Editing a nanobody against a polyhydroxyalkanoic acid system protein

This site asks a binder to cover greasy side chains and exposed backbone at once. Leucines, methionines and a phenylalanine lie among glycine-rich loops, whose polar backbone groups lose contact with water when buried. The target is a polyhydroxyalkanoic acid system protein from Hyphomicrobiales, possibly a single domain of it, and the binder is a nanobody. All structures and outcomes here are computed predictions, untested in the laboratory.

Target sequence: MAKPVTITVSHELGREQALQRVRDRFDQVEKALGMGVRLDKQWNGDQLNFSAGAFGQTVTGTVDVSETDMTIVLMLPTLLAGMAGKLSETLGKQSRLLLSKE

Starting nanobody: QVQLVESGGGLVQAGGSLRLSCAASGYTDSFFAPGWFRQAPGKEREGVAAMFDLFGLTLYADSVKGRFTISRDKGKNTVYLQMDSLKPEDTATYYCAADEPGNKNQRKVHWGQGTQVTVSS

Computed backbone of the complex, before any changes:
Amino acid sequence: MAKPVTITVSHELGREQALQRVRDRFDQVEKALGMGVRLDKQWNGDQLNFSAGAFGQTVTGTVDVSETDMTIVLMLPTLLAGMAGKLSETLGKQSRLLLSKE
Amino acid sequence: QVQLVESGGGLVQAGGSLRLSCAASGYTDSFFAPGWFRQAPGKEREGVAAMFDLFGLTLYADSVKGRFTISRDKGKNTVYLQMDSLKPEDTATYYCAADEPGNKNQRKVHWGQGTQVTVSS
Repeated sequence: MAKPVTITVSHELGREQALQRVRDRFDQVEKALGMGVRLDKQWNGDQLNFSAGAFGQTVTGTVDVSETDMTIVLMLPTLLAGMAGKLSETLGKQSRLLLSKE
Repeated sequence: QVQLVESGGGLVQAGGSLRLSCAASGYTDSFFAPGWFRQAPGKEREGVAAMFDLFGLTLYADSVKGRFTISRDKGKNTVYLQMDSLKPEDTATYYCAADEPGNKNQRKVHWGQGTQVTVSS
């Protein structure tokens, strides 16, 4: 079974600018996860859908952007579910960098 | 053909340490993501530690964070798990795995045969 993990990051960009940052720069988050973690990405309207393989398992997730927040939801398979803490920490840090005013 | 062989398991008292090794033979330059997994009798296999090469993403199960360290010897295709402050609940068969990069549906995962770790109270 998959376990959901939710990461919410606040921002001060407003929805339109934050969404554009995700469209332009989410590859930087992928790069920070390392060359061994490749994300397949597909936009469905203003929602980003992504997936990656790890140890024979598929991890999926979504990114949604509001006027004040960016929310990432990951679905971790049972084999990997115990590792959610570090992954959440890493994605949170990279997302805050992505959404910083600089 | 890639083969992974674990060693270093054994019986240890709670609070003790062990160092597991995983030697790869037939290794190709495409190995990027070593990991350690464990399975106790009657339980599902669970991830313990994984390391993705380049840019250093290292993951640990919450249950072992701060006690276990995964590492890799660049020159010998060997992956280690240093296990400190061992608890009886760490008792399990420990498996190393290597996750080759590729498309999500074309990745290959290689598993070792396992080494037993038993932690007595």

Numbering runs sequentially along each chain, without an antibody scheme. Edits always belong to the binder, and target residues are labelled as such, which matters because both chains start with a Phe55.

In the starting model, binder Phe37, Ala50, Ala97, Asp99 and Val109 surround target Phe55. The framework lies against target Leu79, while CDR2, the second binding loop, spans from target Lys31 to target Thr90. Each round edits the best design so far, called the template, and is compared with it.

The first round tries Phe55→Thr + Arg107→Val + Val109→Thr. In CDR2, Phe55 rests against target Lys31 and Gly34. In CDR3, Arg107 hydrogen-bonds to the backbone of target Gly36 and Gly53, and Val109 touches target Phe55. Predicted binding is improved, and this becomes the template. Thr55 bonds to the backbone of target Ala32, while Val107 has no lasting partner. Thr109 keeps the phenylalanine contact and bonds to the backbone of target Gly56. Small hydroxyl-bearing side chains plausibly suit exposed backbone, though no single edit can take the credit.

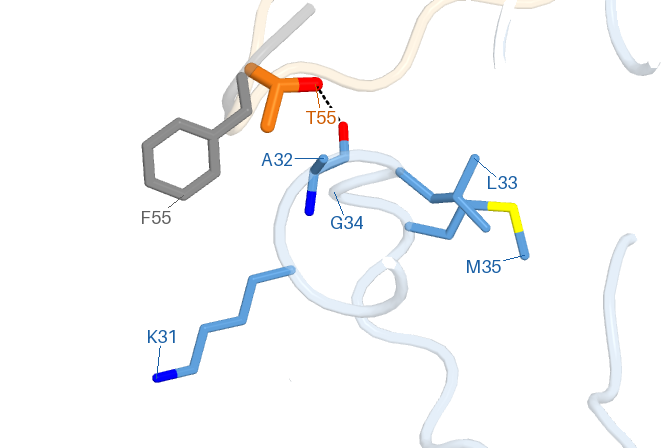
Binder Phe55→Thr beside target Lys31 through Met35, with the old side chain gray, the new one orange and target residues blue. Here and below, any dashes link polar atoms that lie close in one sampled model; a bond that most other predictions lack is treated as absent in the text.

Next comes Phe52→Trp + Leu54→Ile + Asp99→Glu. Phe52 touches target Gly34 and Met35, Leu54 has no persistent contact, and Asp99 both touches target Phe55 and bonds to its backbone. The variant ranks lower and is dropped. Glu99 preserves the bond and Ile54 stays unengaged, but Trp52 loses target Met35, and binder Thr55 and Leu57 also shed contacts. The larger ring may unsettle CDR2.

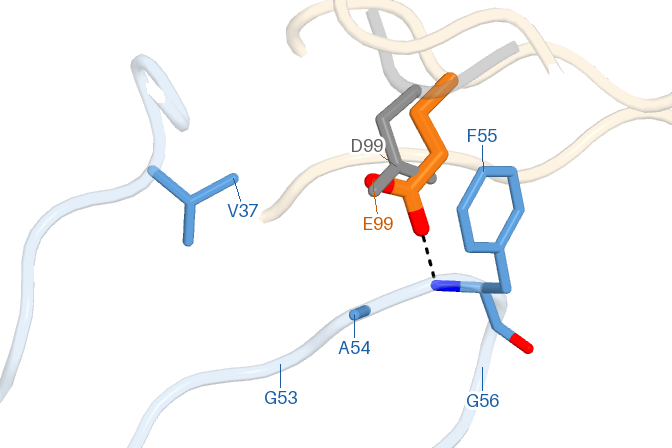
Asp99→Glu with target Val37 and Gly53 through Gly56.

Round three combines Thr58→Ala + Leu59→Ile + Asp99→Gln. Thr58 grazes target Lys86, Leu59 lies against target Met83, Lys86 and Leu87, and Asp99 holds target Phe55. Predicted affinity decreases, so the template stays. Gln99 still makes the backbone bond, Ala58 touches nothing, and Ile59 no longer reaches target Leu87. Isoleucine branches closer to the backbone than leucine and may fit this patch less well.

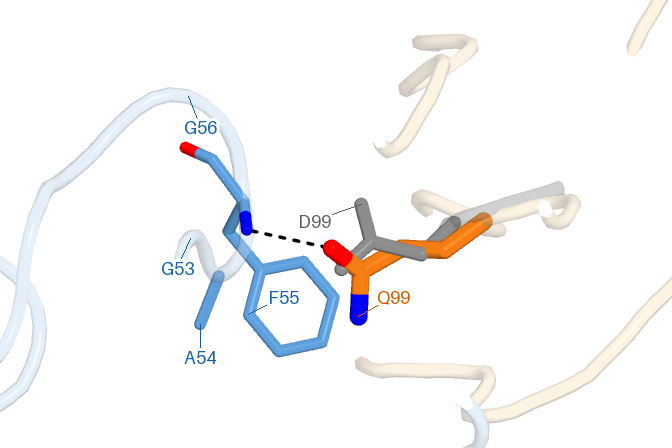
Asp99→Gln with target Gly53, Ala54, Phe55 and Gly56.

Asn105→Leu changes a CDR3 residue that only brushes target Arg38. Predicted binding is essentially unchanged, and the edit is not kept. Leu105 settles against target Ser51 and Ala52, a reminder that new contacts need not bring a net gain.

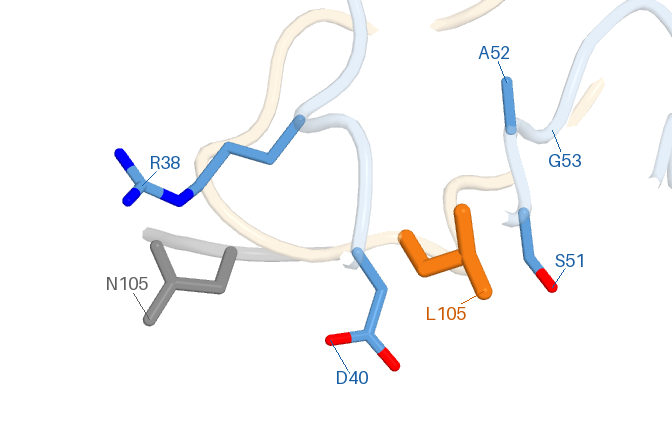
Asn105→Leu near target Arg38, Asp40, Ser51, Ala52 and Gly53, with the old binder overlaid on the new pose.

Asp53→Leu alters a CDR2 position that has no regular contact with the target. Predicted affinity increases greatly, making this the template. Leu53 does not touch the target either. However, binder Leu54 now meets target Gly34, Thr55 bonds to the backbone of target Leu33, and framework Phe37 reaches target Leu80, while Phe52 loses target Met35. The effect appears indirect: replacing the charged side chain may let the loop sit differently.

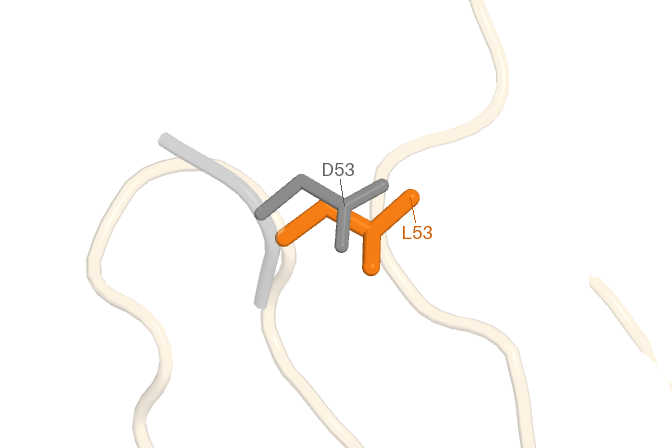
Asp53→Leu, with no target residue near enough to be drawn.

Its neighbor follows with Leu54→Ser, at a residue now resting on target Gly34. The edit is predicted to impair binding and is discarded. Ser54 hardly reaches that glycine, and both the Thr55 bond to target Leu33 and the Phe37 contact with target Leu80 disappear. Serine probably offers too little surface to cover this bare stretch of loop.

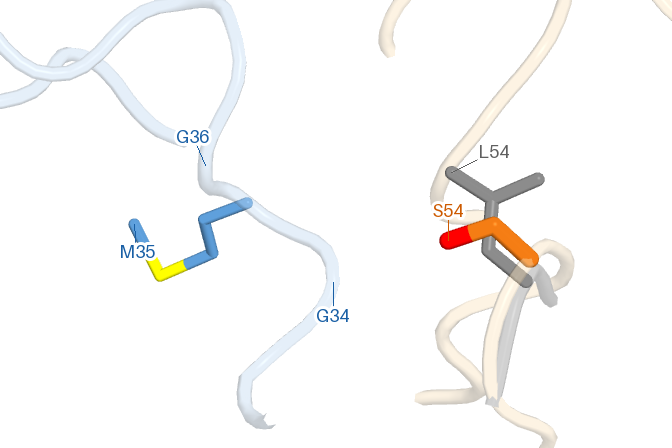
Leu54→Ser with target Gly34, Met35 and Gly36.

Gly35→Val adds a side chain at the end of CDR1, where the glycine just skims target Phe55. This design ranks far lower and is set aside. Val35 does contact the ring, but binder Ala50 loses it and meets target Met83 instead. The likely explanation is that the glycine leaves room for the phenylalanine, and valine crowds it.

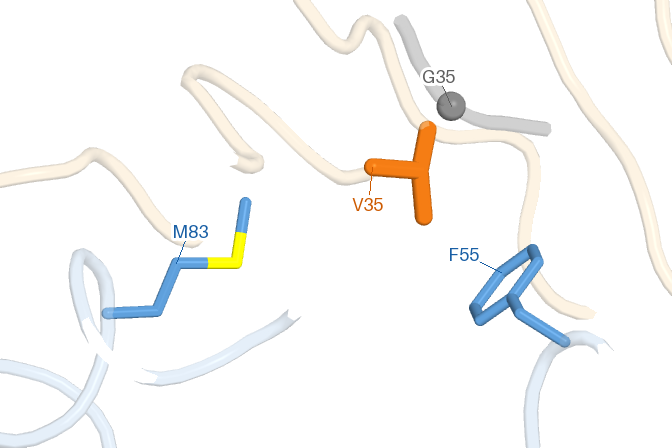
Binder Gly35→Val with target Phe55 and Met83.

Round eight is Gly35→Glu + Leu57→Trp + Ala98→Met. Gly35 borders target Phe55, Leu57 in CDR2 touches target Leu33 and Lys86, and Ala98 in CDR3 has no consistent contact. Predicted binding is sharply reduced, and the template stands. The complex cannot be modelled reliably, so there are no new contacts to interpret. A charged side chain crowding the ring would fit the previous result, but all three edits add bulk.

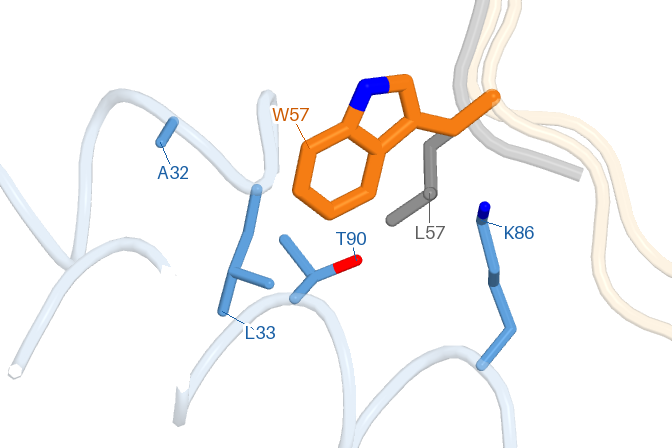
Leu57→Trp near target Ala32, Leu33, Lys86 and Thr90, with the variant overlaid on the earlier design's pose.

In Leu57→Ser + Leu59→Phe + Pro101→Glu, the two leucines between them cover target Leu33, Met83, Lys86 and Leu87, while Pro101 in CDR3 lightly meets target Gly36 and Val37. The set is expected to reduce affinity greatly and is not retained. Ser57 keeps only faint contact, Phe59 misses target Met83, and Glu101 is disengaged. Thinner nonpolar coverage of the target's helices is a reasonable suspect.

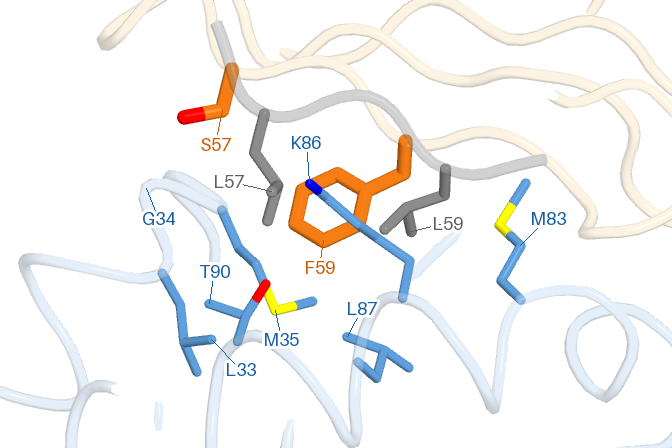
Leu59→Phe and Leu57→Ser with target Leu33 through Met35, Met83, Lys86, Leu87 and Thr90.

Ala50→Val enlarges a CDR2 residue that sits against target Phe55. The edit is expected to enhance affinity and enters the template. Val50 touches both target Phe55 and Met83, and binder Pro101 closes on target Val37, although the Thr55 bond to target Leu33 and the Asn105 contacts with target Asp40 and Ser51 are lost. The added methyl groups seem to fill spare space between nonpolar side chains.

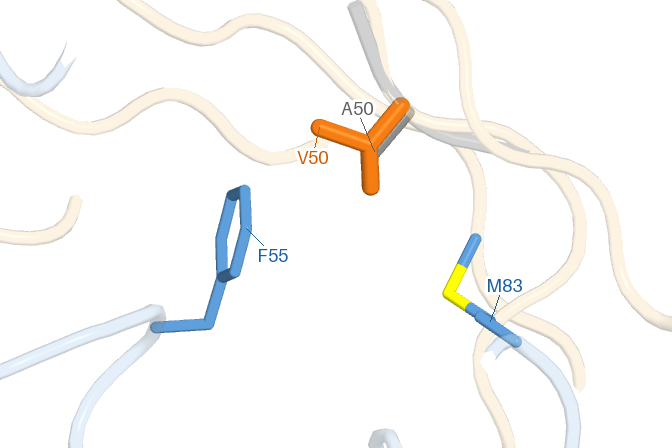
Ala50→Val with target Phe55 and Met83.

Thr109→Leu replaces the residue that touches target Phe55 and bonds to the backbone of target Gly56. Predicted affinity falls steeply, so threonine stays. Leu109 keeps the ring contact but cannot make the bond, and binder Phe37, Leu54 and Leu57 each lose a partner. This suggests that the hydroxyl, the compact shape or both help seat the nanobody.

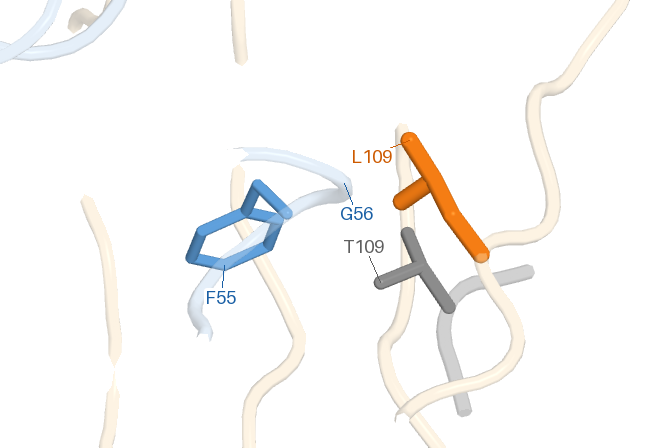
Thr109→Leu with target Phe55 and Gly56.

Round twelve makes Phe52→Leu + Leu54→Phe + Asp99→Glu. In this template Phe52 touches target Met35, Leu54 covers target Gly34, and Asp99 bonds to target Phe55. The combination ranks lower and is left behind. Phe54 spreads over target Gly34 and Gly36, and Glu99 retains the bond, but Leu52 gives up target Met35. That loss may matter, although Glu99 is also shared with round two.

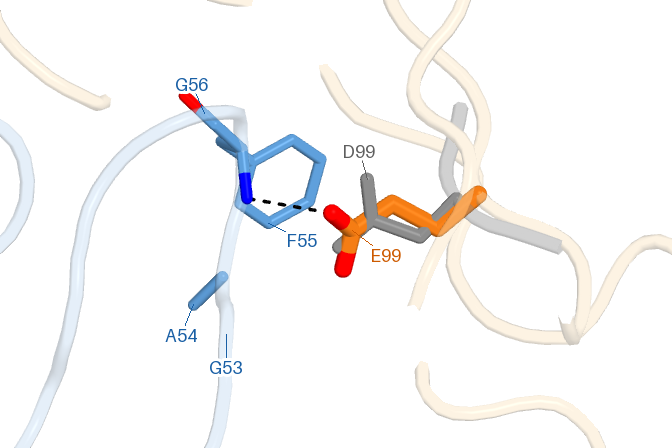
Asp99→Glu with target Gly53 through Gly56.

Phe32→Tyr + Ala33→Val + Leu57→Phe involves both CDR1 and CDR2. Phe32 lies on target Met35 and Gly36, Ala33 grazes target Phe55, and Leu57 bridges target Leu33 and Lys86. Predicted binding is much reduced, leaving the template in place. Tyr32 loses hold of the loop, Val33 makes only marginal contact, and Phe57 keeps target Leu33 alone. The tyrosine hydroxyl may be hard to accommodate, but the edits cannot be separated.

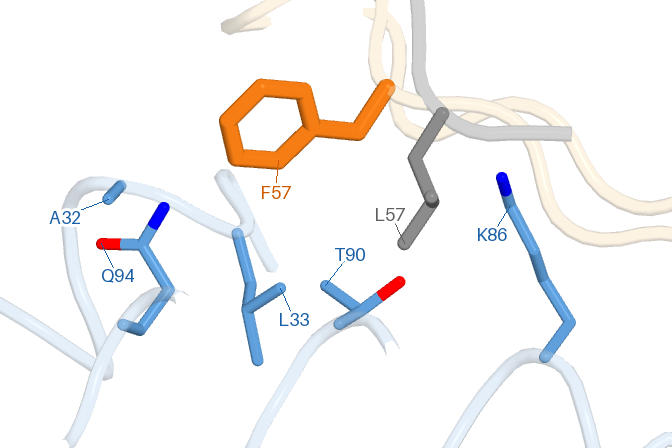
Leu57→Phe with target Ala32, Leu33, Lys86, Thr90 and Gln94.

Then comes Phe32→Thr + Asn105→Gln + Thr109→Gly. Phe32 covers target Met35 and Gly36, Asn105 skims target Val37, Arg38 and Asp40, and Thr109 engages target Phe55 and Gly56. The variant ranks far lower and goes no further. Thr32 scarcely reaches its loop, while Gln105 and Gly109 lose contact altogether. Shrinking positions 32 and 109 probably removes support from both target loops.

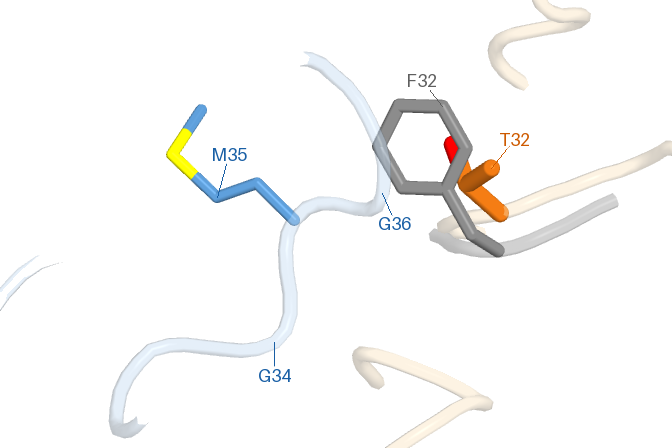
Binder Phe32→Thr with target Gly34, Met35 and Gly36.

Leu57→Phe is now tried alone, at the bridge between target Leu33 and Lys86. Predicted affinity decreases, and the edit is rejected. Phe57 keeps both partners and adds target Thr90, yet binder Phe37 loses target Leu80. The bigger ring may shift the binder enough to cost contact elsewhere.

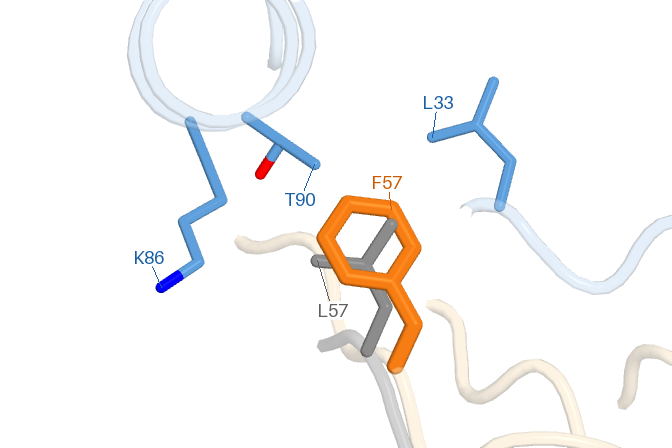
Leu57→Phe with target Leu33, Lys86 and Thr90.

Leu57→Val puts a shorter side chain between the same target Leu33 and Lys86. It is predicted to impair binding, so leucine remains. Val57 only brushes target Ala32 and Leu33, and Phe37 again loses target Leu80, though Thr55 regains its bond to target Leu33. With larger and smaller replacements both ranking lower, leucine's reach and shape appear to match this gap.

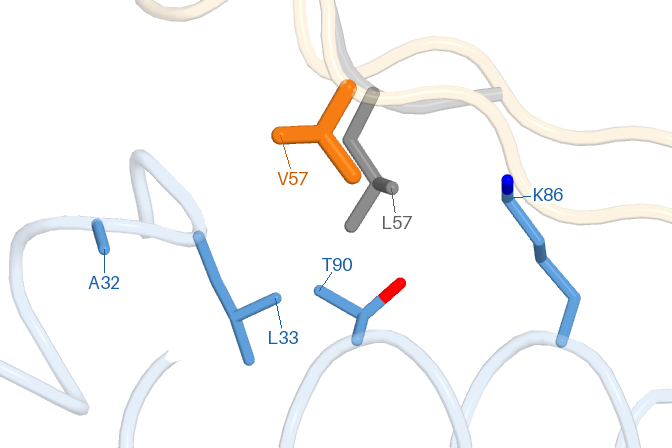
Leu57→Val with target Ala32, Leu33, Lys86 and Thr90.

Round seventeen tests Phe52→Met + Leu57→Ile + Asp99→Val. The old residues hold target Met35, target Leu33 and Lys86, and target Phe55, respectively. Predicted binding is greatly reduced, and nothing is carried forward. Met52 retains target Met35, but Ile57 slips off both partners, and Val99 touches the ring without bonding to the backbone. The latter two changes are the likelier causes.

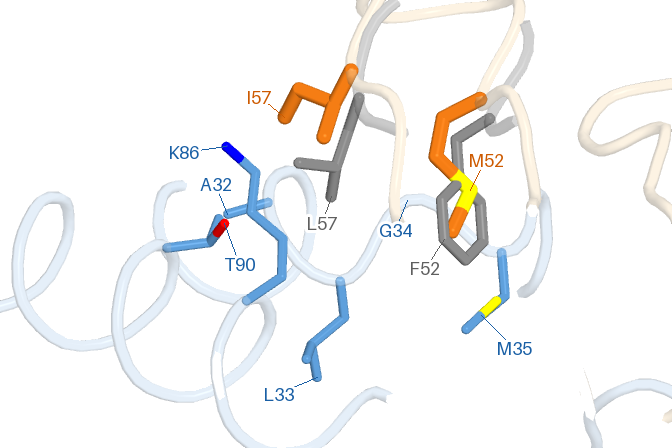
Phe52→Met and Leu57→Ile with target Ala32 through Met35, Lys86 and Thr90.

Phe32→Val + Val50→Pro + Leu57→Phe changes the residues on target Met35 and Gly36, on target Phe55 and Met83, and on target Leu33 and Lys86. This design ranks far below the template, which is kept. Val32 and Phe57 make only slight contact, while Pro50 trades target Phe55 for target Leu80. Phe57 is already unfavorable alone, and proline may also distort the binder's backbone.

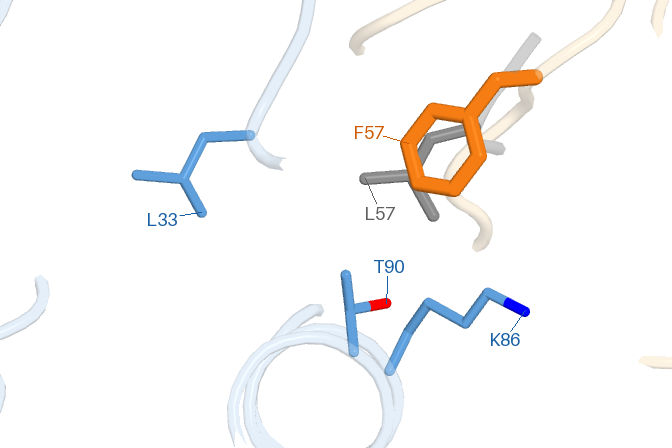
Leu57→Phe with target Leu33, Lys86 and Thr90.

Round nineteen introduces Phe32→His + Asp99→Leu + Gln106→Tyr. Phe32 rests on target Met35 and Gly36, Asp99 bonds to target Phe55, and Gln106 in CDR3 grazes target Val37. The edits are expected to reduce affinity substantially and are dropped. His32 and Tyr106 find no stable partner, and Leu99 touches target Ala54 and Phe55 without the bond. Losing both the nonpolar ring and the polar anchor is a plausible cause.

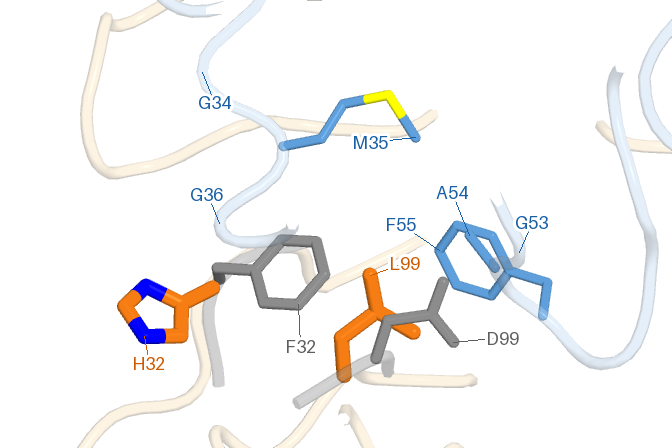
Binder Phe32→His and Asp99→Leu with target Gly34 through Gly36 and Gly53 through Phe55.

The best design overall is the template from round ten, carrying Ala50→Val + Asp53→Leu + Phe55→Thr + Arg107→Val + Val109→Thr. It ranks far higher than the start, and its interface is predicted with confidence.

Final nanobody: QVQLVESGGGLVQAGGSLRLSCAASGYTDSFFAPGWFRQAPGKEREGVAVMFLLTGLTLYADSVKGRFTISRDKGKNTVYLQMDSLKPEDTATYYCAADEPGNKNQVKTHWGQGTQVTVSS

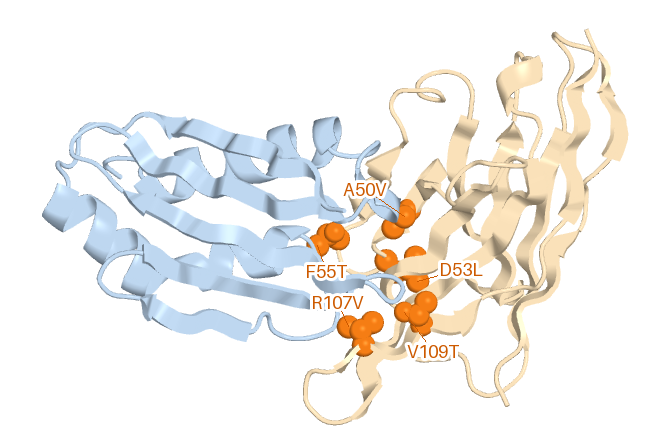
The whole final complex, with the target pale blue, the binder pale orange and side chains that differ from the start as orange spheres.

The predictions favor a closely fitted enclosure for target Phe55, built from binder Phe37, Val50, Ala97, Asp99 and Thr109, with Gly35 leaving room. Thr109 and Asp99 add hydrogen bonds to the backbone of that target loop. Every replacement at position 99 ranks lower, even those keeping the bond, but none is tested alone. The unedited framework contributes too, with Phe37, Arg45 and Trp111 against target Leu79, and backbone bonds from Gly47 and Asp62 to target Leu79 and Gly82.

Along the target's helices, the predictions favor leucine at binder position 57 and, less certainly, 59. Around target Gly34 through Gly36 they favor nonpolar cover from Leu54, with Phe32, Phe52 and the small Thr55 supported only by combined edits. Leucine is strongly preferred to aspartate at position 53, despite making no direct contact. The changes to avoid are bulk at 35, serine at 54, a larger or shorter residue at 57, and exchanging Thr109 for a side chain that cannot hydrogen-bond. On this surface, predicted affinity seems to depend more on the fit of the whole interface than on any extra contact one side chain picks up.